# Designing a nanobody against ribosome-binding factor A

Target, ribosome-binding factor A from a Bryobacterales bacterium: MDVRRSARVAEAIRDELTELIGFELTDPRLKGVSVSRVEVSPDMRHASVLMVVPGSEAEQKTALNALDHAAPHLRHQLATRLDLRRTPELGFAIERWEEAPERVQILLQRAKKTRGRG

Starting nanobody (both chains numbered sequentially): QVQLQESGGGLVQAGGSLRLSCAASGRTFGLMAMGWFRQAPGKEREFVAAISWSSGTTKYVDSVKGRFTISRDNSKNTVYLEMNSLKPEDTAVYYCGARRILSDSWDDPSSVDYWGQGTQVTVSS

Predicted structure:
Amino acid sequence: MDVRRSARVAEAIRDELTELIGFELTDPRLKGVSVSRVEVSPDMRHASVLMVVPGSEAEQKTALNALDHAAPHLRHQLATRLDLRRTPELGFAIERWEEAPERVQILLQRAKKTRGRG
Amino acid sequence: QVQLQESGGGLVQAGGSLRLSCAASGRTFGLMAMGWFRQAPGKEREFVAAISWSSGTTKYVDSVKGRFTISRDNSKNTVYLEMNSLKPEDTAVYYCGARRILSDSWDDPSSVDYWGQGTQVTVSS
């Protein structure tokens, strides 16, 4: 069904974007960003790419602008690398609703590292 | 340009139900985080409901919890608001909003990047 195909394509896109954004783009606005999750519409026209972007909301907006600028290049690379019949348009977003538990964990790890000489 | 179009508003008696839809159209970006806000006459626009992309987690303003349900259909770029047990105080223009960053300001209208034109919901006593 369309759901199984969408999940396979979403995973393939996530893997390729991780490589492209993490290792191939050199835009300094994208330092430290990573791909969290990709969702692809059943008709394969759209892919929502959820990003992890460190920093303030202002820095997150800057990263989104950089990703928007890169989106045509990234889509072209996906088309080439994945041999898709239809390459979805990429939409980037940042989601942080579950930030508080993870943020507390990150702060605790930072405190342990500075103390433990880690 | 992203265009948002709400539908499903109308006049309903207290205790009744309505289902609002918000369809995104136009071009440029893929799916965006969408939510619902409302504005009663003489009042500021207030948050009603939102749904996360990553977990499907929903958030609601306290006054609608248990009565309203937000959901989405990504294949149609559409978000829905099922409104049950409607009360006269739910009377407002309901707006769909879309945004690229869904963060701690999820209930702040100033964080919305695109607005629809609104659909009137009127609940008579």
């Amino acid at each position: 069904m369309d759901v199984r195909r969408s999940a396979r394509v979403a995973e393939a896109i996530r893997d390729e974007l991780t490589e492209l954004i993490g290792f191939e783009l050199t835009d300094p606005r994208l330092k430290g960003v990573s791909v969290s999750r990709v969702e692809v519409s059943p008709d394969m026209r759209h892919a929502s790419v959820l990003m992890v972007v460190p920093g303030s909301e202002a820095e997150q907006k800057t990263a989104l602008n950089a990703l928007d600028h890169a989106a045509p290049h990234l889509r072209h690379q996906l088309a080439t690398r994945l041999d898709l019949r239809r390459t979805p348009e990429l939409g980037f977003a940042i989601e942080r609703w579950e930030e508080a538990p993870e943020r507390v964990q990150i702060l605790l790890q930072r405190a342990k590292k500075t103390r433990g000489r880690g | 340009q992203v265009q948002l179009q709400e539908s499903g508003g109308g006049l309903v008696q207290a205790g009744g139900s309505l289902r609002l839809s918000c369809a995104a159209s136009g071009r440029t970006f893929g799916l965006m985080a969408m939510g619902w806000f409302r504005q009663a006459p003489g009042k500021e626009r207030e948050f009603v409901a939102a749904i996360s992309w990553s977990s499907g987690t929903t958030k609601y303003v306290d006054s609608v919890k248990g009565r309203f349900t937000i959901s989405r259909d990504n294949s149609k770029n559409t978000v829905y608001l099922e409104m049950n047990s409607l009360k006269p105080e739910d009377t407002a223009v309901y707006y769909c909003g879309a945004r690229r960053i869904l963060s701690d300001s999820w209930d702040d209208p100033s964080s919305v990047d695109y607005w629809g034109q609104g659909t009137q919901v009127t609940v008579s006593s």

All structures and binding outcomes here come from computational prediction, and none has been measured.

## Step 1

How does R100F, in the binder's CDR3, affect the starting design?

Result: It ranks worse and is dropped. Binder Arg100 forms a salt bridge with target Asp68, rests against Leu64, and hydrogen-bonds to the backbones of Phe92 and Ile94. Phenylalanine offers neither charge nor side-chain hydrogen bonds, which may be why the variant cannot be placed reliably.

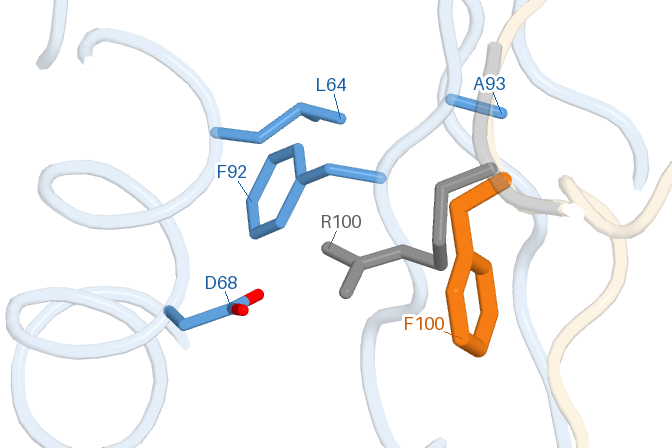
R100F overlaid on the earlier pose, with the old side chain gray, the new one orange, and target Leu64, Asp68 and Phe92 blue. Each close-up shows one of several predicted models, with close polar atoms joined by dashes; the discussion ignores those that don't recur across predictions.

## Step 2

What follows from S52G + D104L, in CDR2 and CDR3?

Result: The calculation disfavors the pair. Binder Ser52 hydrogen-bonds to target Glu95 and lies against Trp97, while binder Asp104 only grazes target Arg96. Losing the serine hydroxyl is a plausible cost, but the new pose is uncertain and either substitution could be responsible.

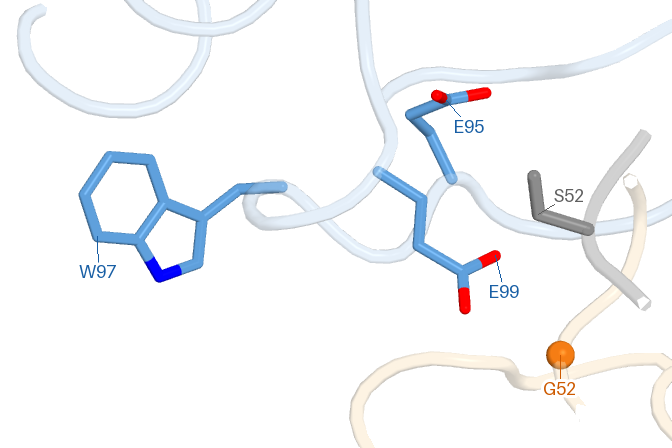
S52G beside target Glu95, Trp97 and Glu99.

## Step 3

How does L31K + W53F, in CDR1 and CDR2, compare with the start?

Result: It is predicted to bind more weakly. Binder Leu31 and Trp53 both meet target Ser48, and the tryptophan also covers Leu50 and Ala93. A charge and a smaller ring may suit this strand surface less well, though no dependable pose confirms it.

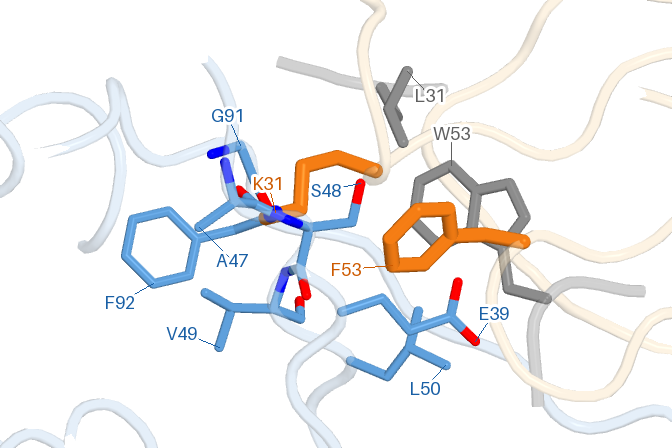
L31K + W53F overlaid on the earlier pose, near target Glu39, Ser48 and Leu50.

## Step 4

What does S52M + I101L, in CDR2 and CDR3, do?

Result: It is predicted to be deleterious, so the start remains the current lead. Binder Ile101 nestles among target Gln60, Lys61, Leu64 and Ile94, between a helix and a strand. Leucine branches differently, and methionine lacks the hydroxyl that binder Ser52 offers target Glu95. Either could matter, and the variant's placement is unresolved.

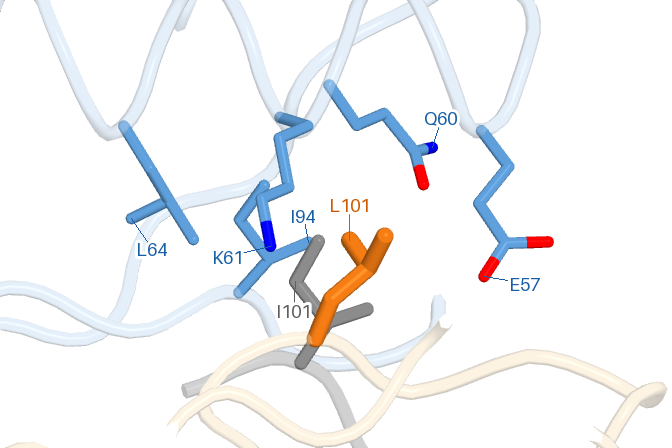
I101L among target Gln60, Lys61, Leu64 and Ile94.

## Step 5

How does T57I + L102F, in the same two loops, fare?

Result: It ranks better and becomes the current lead. Binder Thr57 skims target Trp97 and Glu98, whereas the isoleucine finds no lasting partner. At binder position 102, phenylalanine keeps the backbone hydrogen bond with target Ile94 but loses leucine's contacts with Glu95, Arg96 and Trp97. The pose shifts, also shedding some CDR2 contacts, so the contacts do not explain the gain.

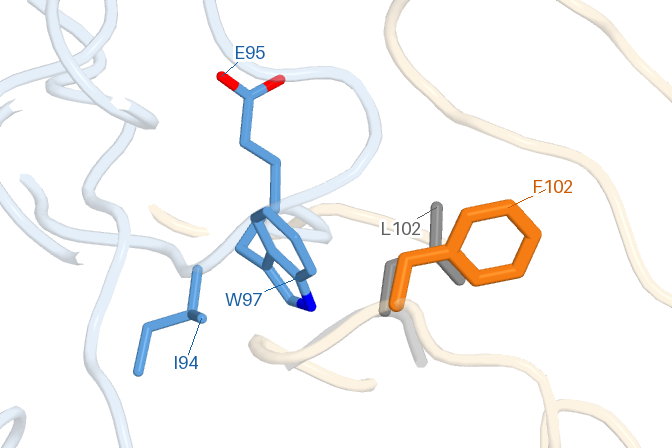
L102F beside target Ile94, Glu95 and Trp97.

## Step 6

What happens with R100D + S103F, both in CDR3?

Result: The variant ranks far worse. Aspartate would replace the salt bridge to target Asp68 with a meeting of negative charges. Repulsion is a likely cause, but the pose is unreliable, and added bulk at binder Ser103, which lightly touches target Glu57 and Arg96, may contribute.

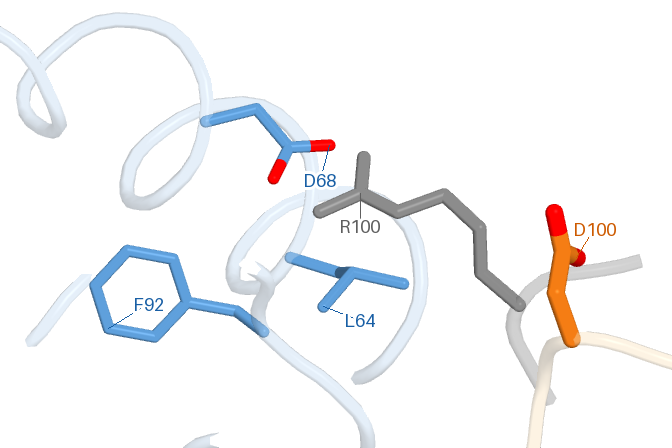
R100D near target Leu64, Asp68 and Phe92.

## Step 7

Where does F29Y + I101L, in CDR1 and CDR3, rank?

Result: It is strongly disfavored by the calculation. Binder Phe29 only brushes target Ser48 in the current lead, while binder Ile101 sits between the target's helix and strand. I101L again accompanies a loss without a trustworthy pose, suggesting that shape matters there, although neither pairing isolates it.

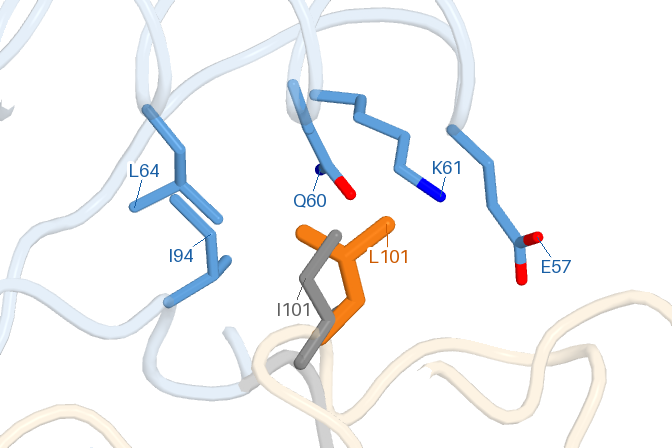
I101L with target Glu57, Gln60, Lys61, Leu64 and Ile94.

## Step 8

What is the effect of M32A, in CDR1?

Result: It is predicted to bind much more tightly and is carried forward. Binder Met32 makes only faint contact with target Ala93, as does the alanine with Ala93 and Ile94. The pose shifts, however, and binder Ser55 gains a hydrogen bond to target Glu95. Removing bulk probably lets the surrounding loops settle into a better fit.

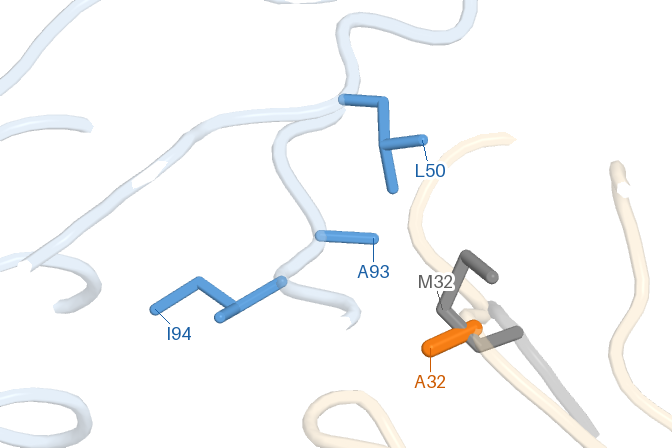
M32A near target Leu50, Ala93 and Ile94.

## Step 9

How does F29L + S103G, in CDR1 and CDR3, compare with the current lead?

Result: It ranks worse. Binder Phe29 now lies across target His46, Glu89, Leu90 and Gly91, with a backbone hydrogen bond to Ser48. Leucine keeps the packing but loses that bond, while binder Gly103 gains a backbone bond to target Arg96. The ring may seat CDR1 better, or glycine may loosen CDR3.

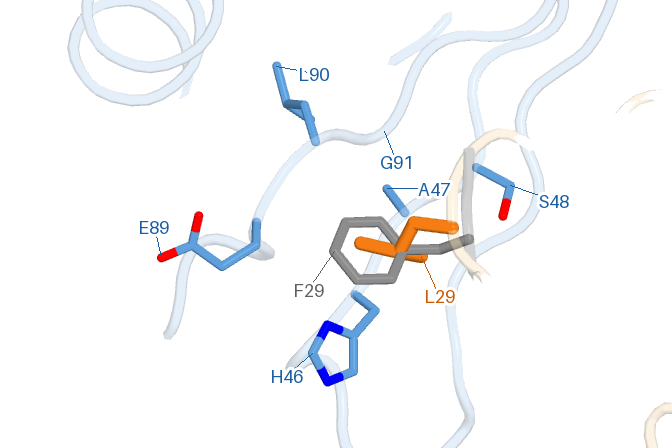
F29L against target His46, Ser48, Glu89, Leu90 and Gly91.

## Step 10

What comes of G30S + S103N, in CDR1 and CDR3?

Result: The pair is favored by the calculation and joins the current lead. Both original residues hardly reach the target. Now binder Ser30 rests on target Gly91, and binder Asn103 hydrogen-bonds to target Gln60 while leaning on Arg96. Slightly longer polar residues seem to close small gaps, though their contributions cannot be separated.

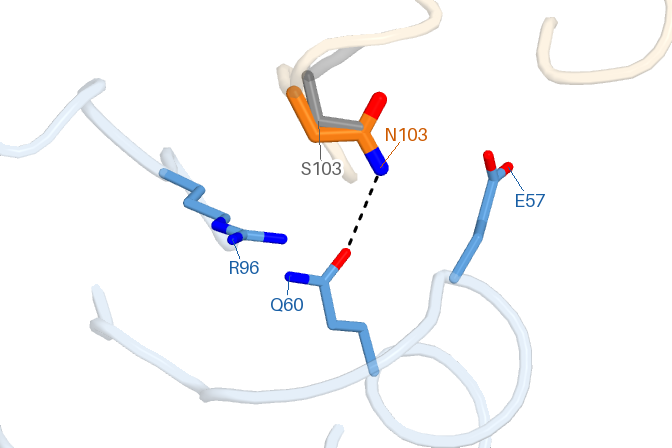
S103N near target Glu57, Gln60 and Arg96.

## Step 11

How does the design respond to L31S + F102T, in CDR1 and CDR3?

Result: Predicted binding is much weaker. Binder position 31 has only marginal contacts before and after. Binder Phe102 by now pairs its backbone with target Ile94 and Arg96 and lies against Glu95. Threonine keeps the Ile94 bond but merely rests against Arg96. The pose shifts, giving binder Ser30 more contacts while binder Phe29 leaves target Glu89 and Leu90, apparently a poor exchange.

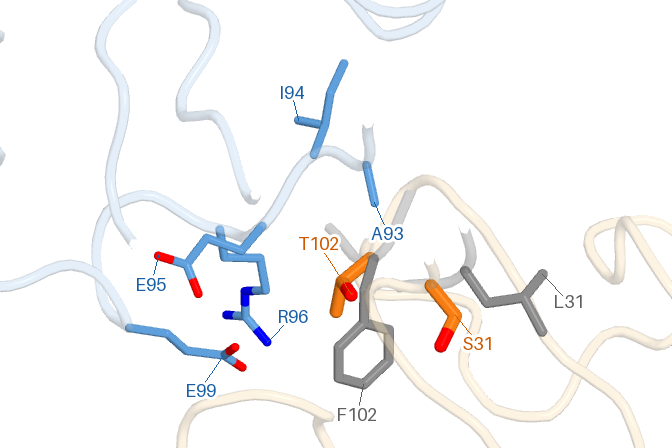
L31S + F102T with target Ala93, Ile94, Glu95 and Arg96.

## Step 12

What does S30L, in CDR1, do on its own?

Result: It is predicted to be deleterious. Leucine meets target Gly91 just as serine does, so its extra bulk finds no new partner. Elsewhere, binder Ile57 loses the contact it has by now formed with target Trp97. These small differences give no clear cause.

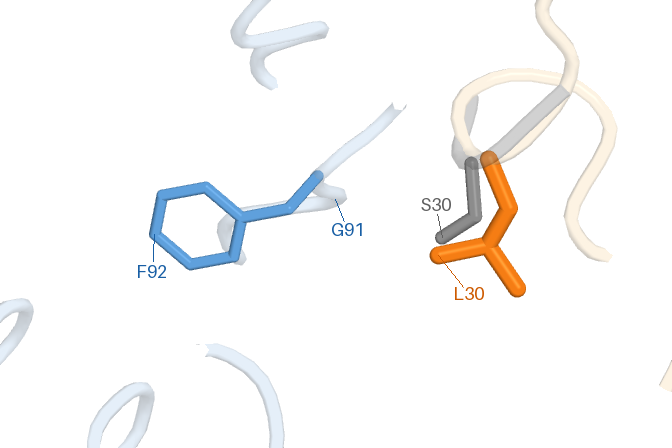
S30L beside target Gly91 and Phe92.

## Step 13

How does I101V + F102N, in CDR3, fare?

Result: It is predicted to be neutral, and the current lead stays. Binder Val101 keeps isoleucine's partners except target Leu64. Binder Asn102 retains the backbone bonds with target Ile94 and Arg96, moves its packing from Glu95 to Arg96, and hydrogen-bonds to Glu99. Binder Ser52 and Ser55 also reach that glutamate, while binder Ile57 leaves target Trp97. Polar gains may offset the lost packing.

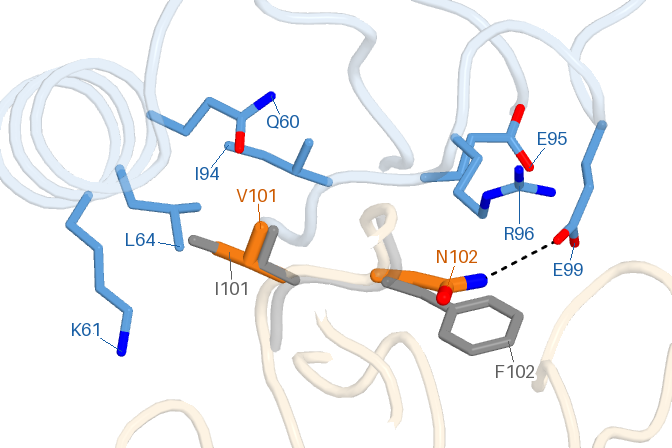
I101V + F102N with target Leu64, Ile94, Arg96 and Glu99.

## Step 14

What is the outcome of F29Q + I57L, in CDR1 and CDR2?

Result: The calculation disfavors it. Binder Gln29 hydrogen-bonds to target His46 but no longer covers Glu89 and Leu90, and binder Leu57 loses target Trp97. Binder Ser30, Phe102 and Asn103 also give up contacts. A new salt bridge from binder Lys76 to target Glu39 apparently cannot compensate.

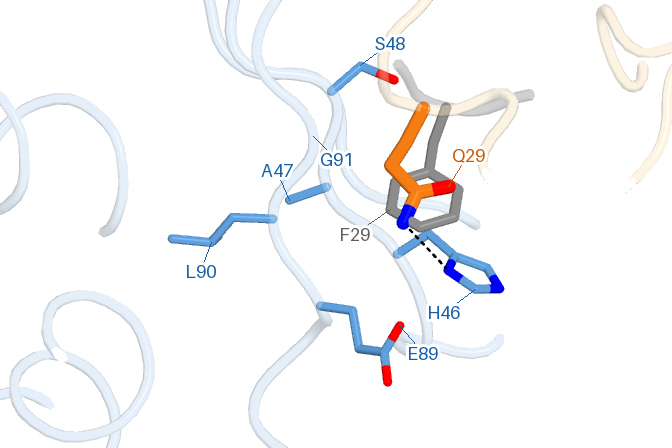
F29Q near target His46, Ser48, Glu89 and Leu90.

## Step 15

Where does R99Q + R100K, in CDR3, rank?

Result: It ranks worse. Binder Lys100 preserves the contacts with target Asp68, Leu64 and Ile94 but misses the hydrogen bond to the Phe92 backbone. Arginine's broader head may therefore offer more than charge. Binder Gln99 also loses a faint contact with target Glu57, leaving the cause uncertain.

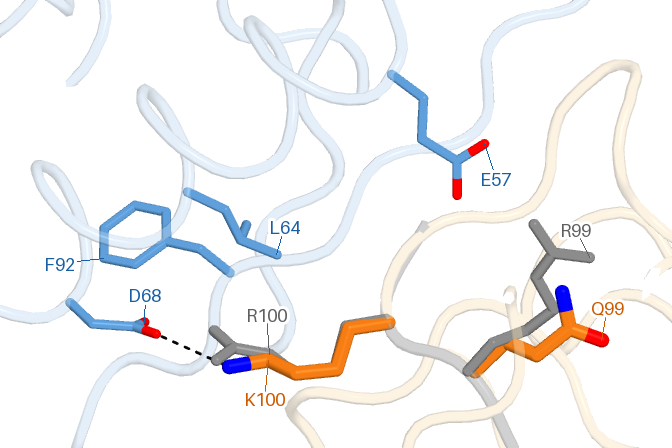
R99Q + R100K with target Glu57, Leu64, Asp68 and Phe92.

## Step 16

What happens with F29L + D104Y, in CDR1 and CDR3?

Result: The variant is predicted to bind far more weakly. Of phenylalanine's partners, binder Leu29 keeps only target His46, and binder Ser30, Phe102 and Asn103 lose contacts too. Binder Tyr104 newly reaches target Ala100, Pro101 and Val104, and binder Asp113 forms a salt bridge with target Lys61. These additions seem a poor replacement for CDR1's hold on the strands.

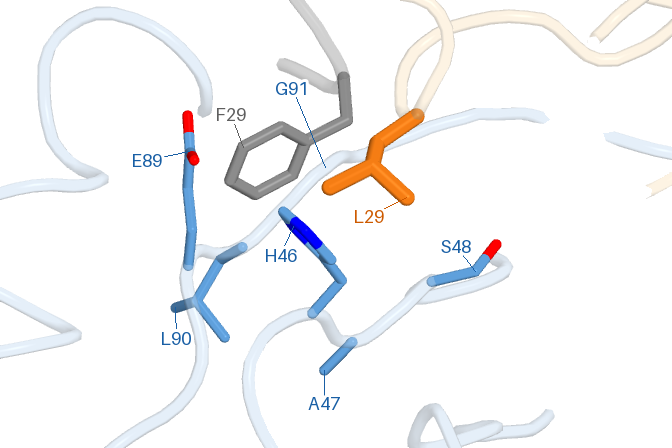
F29L with target His46, Ser48, Glu89 and Gly91.

## Step 17

How does I101F alone, in CDR3, affect the design?

Result: It ranks far worse. Phenylalanine meets the same target residues as isoleucine: Gln60, Lys61, Leu64 and Ile94. Yet binder Ile57 and Phe102 lose their packing with target Trp97 and Glu95, respectively. The ring may be too large to fit without disturbing the nearby interface.

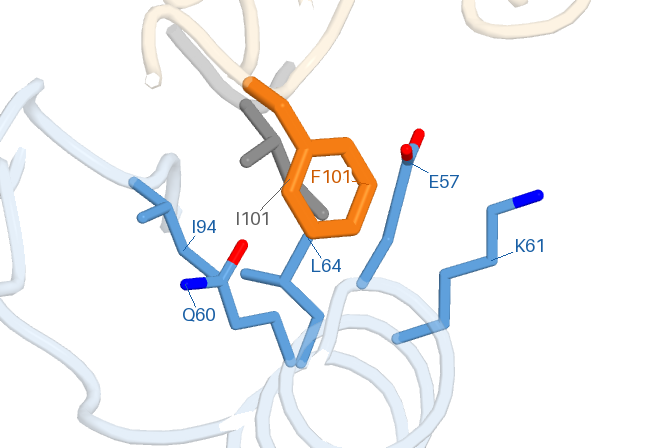
I101F among target Gln60, Lys61, Leu64 and Ile94.

## Step 18

What does S111G, in CDR3, change?

Result: It ranks about the same and is not adopted. Binder Ser111 hydrogen-bonds to target Glu57, which glycine scarcely reaches. That bond appears to contribute little.

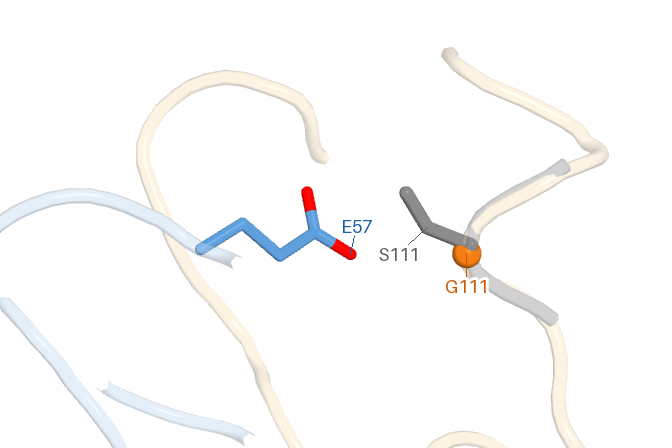
S111G beside target Glu57.

## The final design

The best design is the one from step 10, carrying G30S + M32A + T57I + L102F + S103N. It ranks far better than the start, and its interface is predicted with confidence.

Final sequence: QVQLQESGGGLVQAGGSLRLSCAASGRTFSLAAMGWFRQAPGKEREFVAAISWSSGITKYVDSVKGRFTISRDNSKNTVYLEMNSLKPEDTAVYYCGARRIFNDSWDDPSSVDYWGQGTQVTVSS

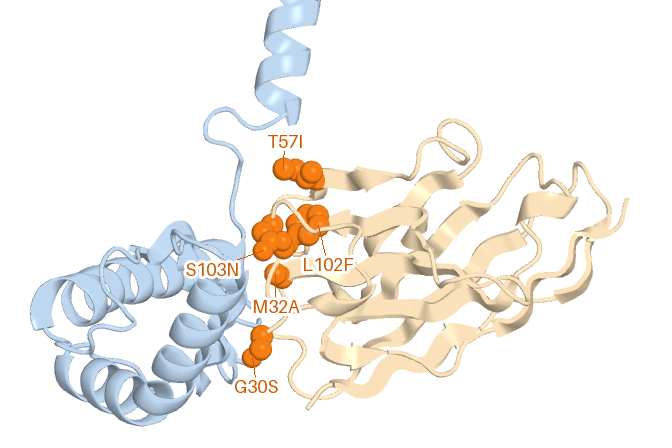
The final complex, with the target pale blue, the binder pale orange, and side chains that differ from the start as orange spheres.

## What this target wants from a binder

The predictions favor a CDR3 whose backbone pairs with target Ile94 and Arg96. At binder position 100 they favor arginine, which reaches both target Asp68 and the Phe92 backbone. Binder position 101 suits a compact, beta-branched hydrophobic residue: isoleucine, or valine alongside F102N. At binder position 102, keeping the backbone bonds seems more important than having a ring, and binder Asn103 links target Gln60 and Arg96.

In CDR1, the calculation favors Phe29 spread across the target's strands, serine at position 30, and a small residue at position 32, where alanine gives the clearest single gain. In CDR2, serines 52, 54 and 55 supply hydroxyls around target Glu95, and binder Ile57 rests against target Trp97.

The predictions argue against aromatic or acidic residues at binder position 100, an aromatic ring at 101, bulk at 30 or 32, and new peripheral contacts that come at the expense of this central interface.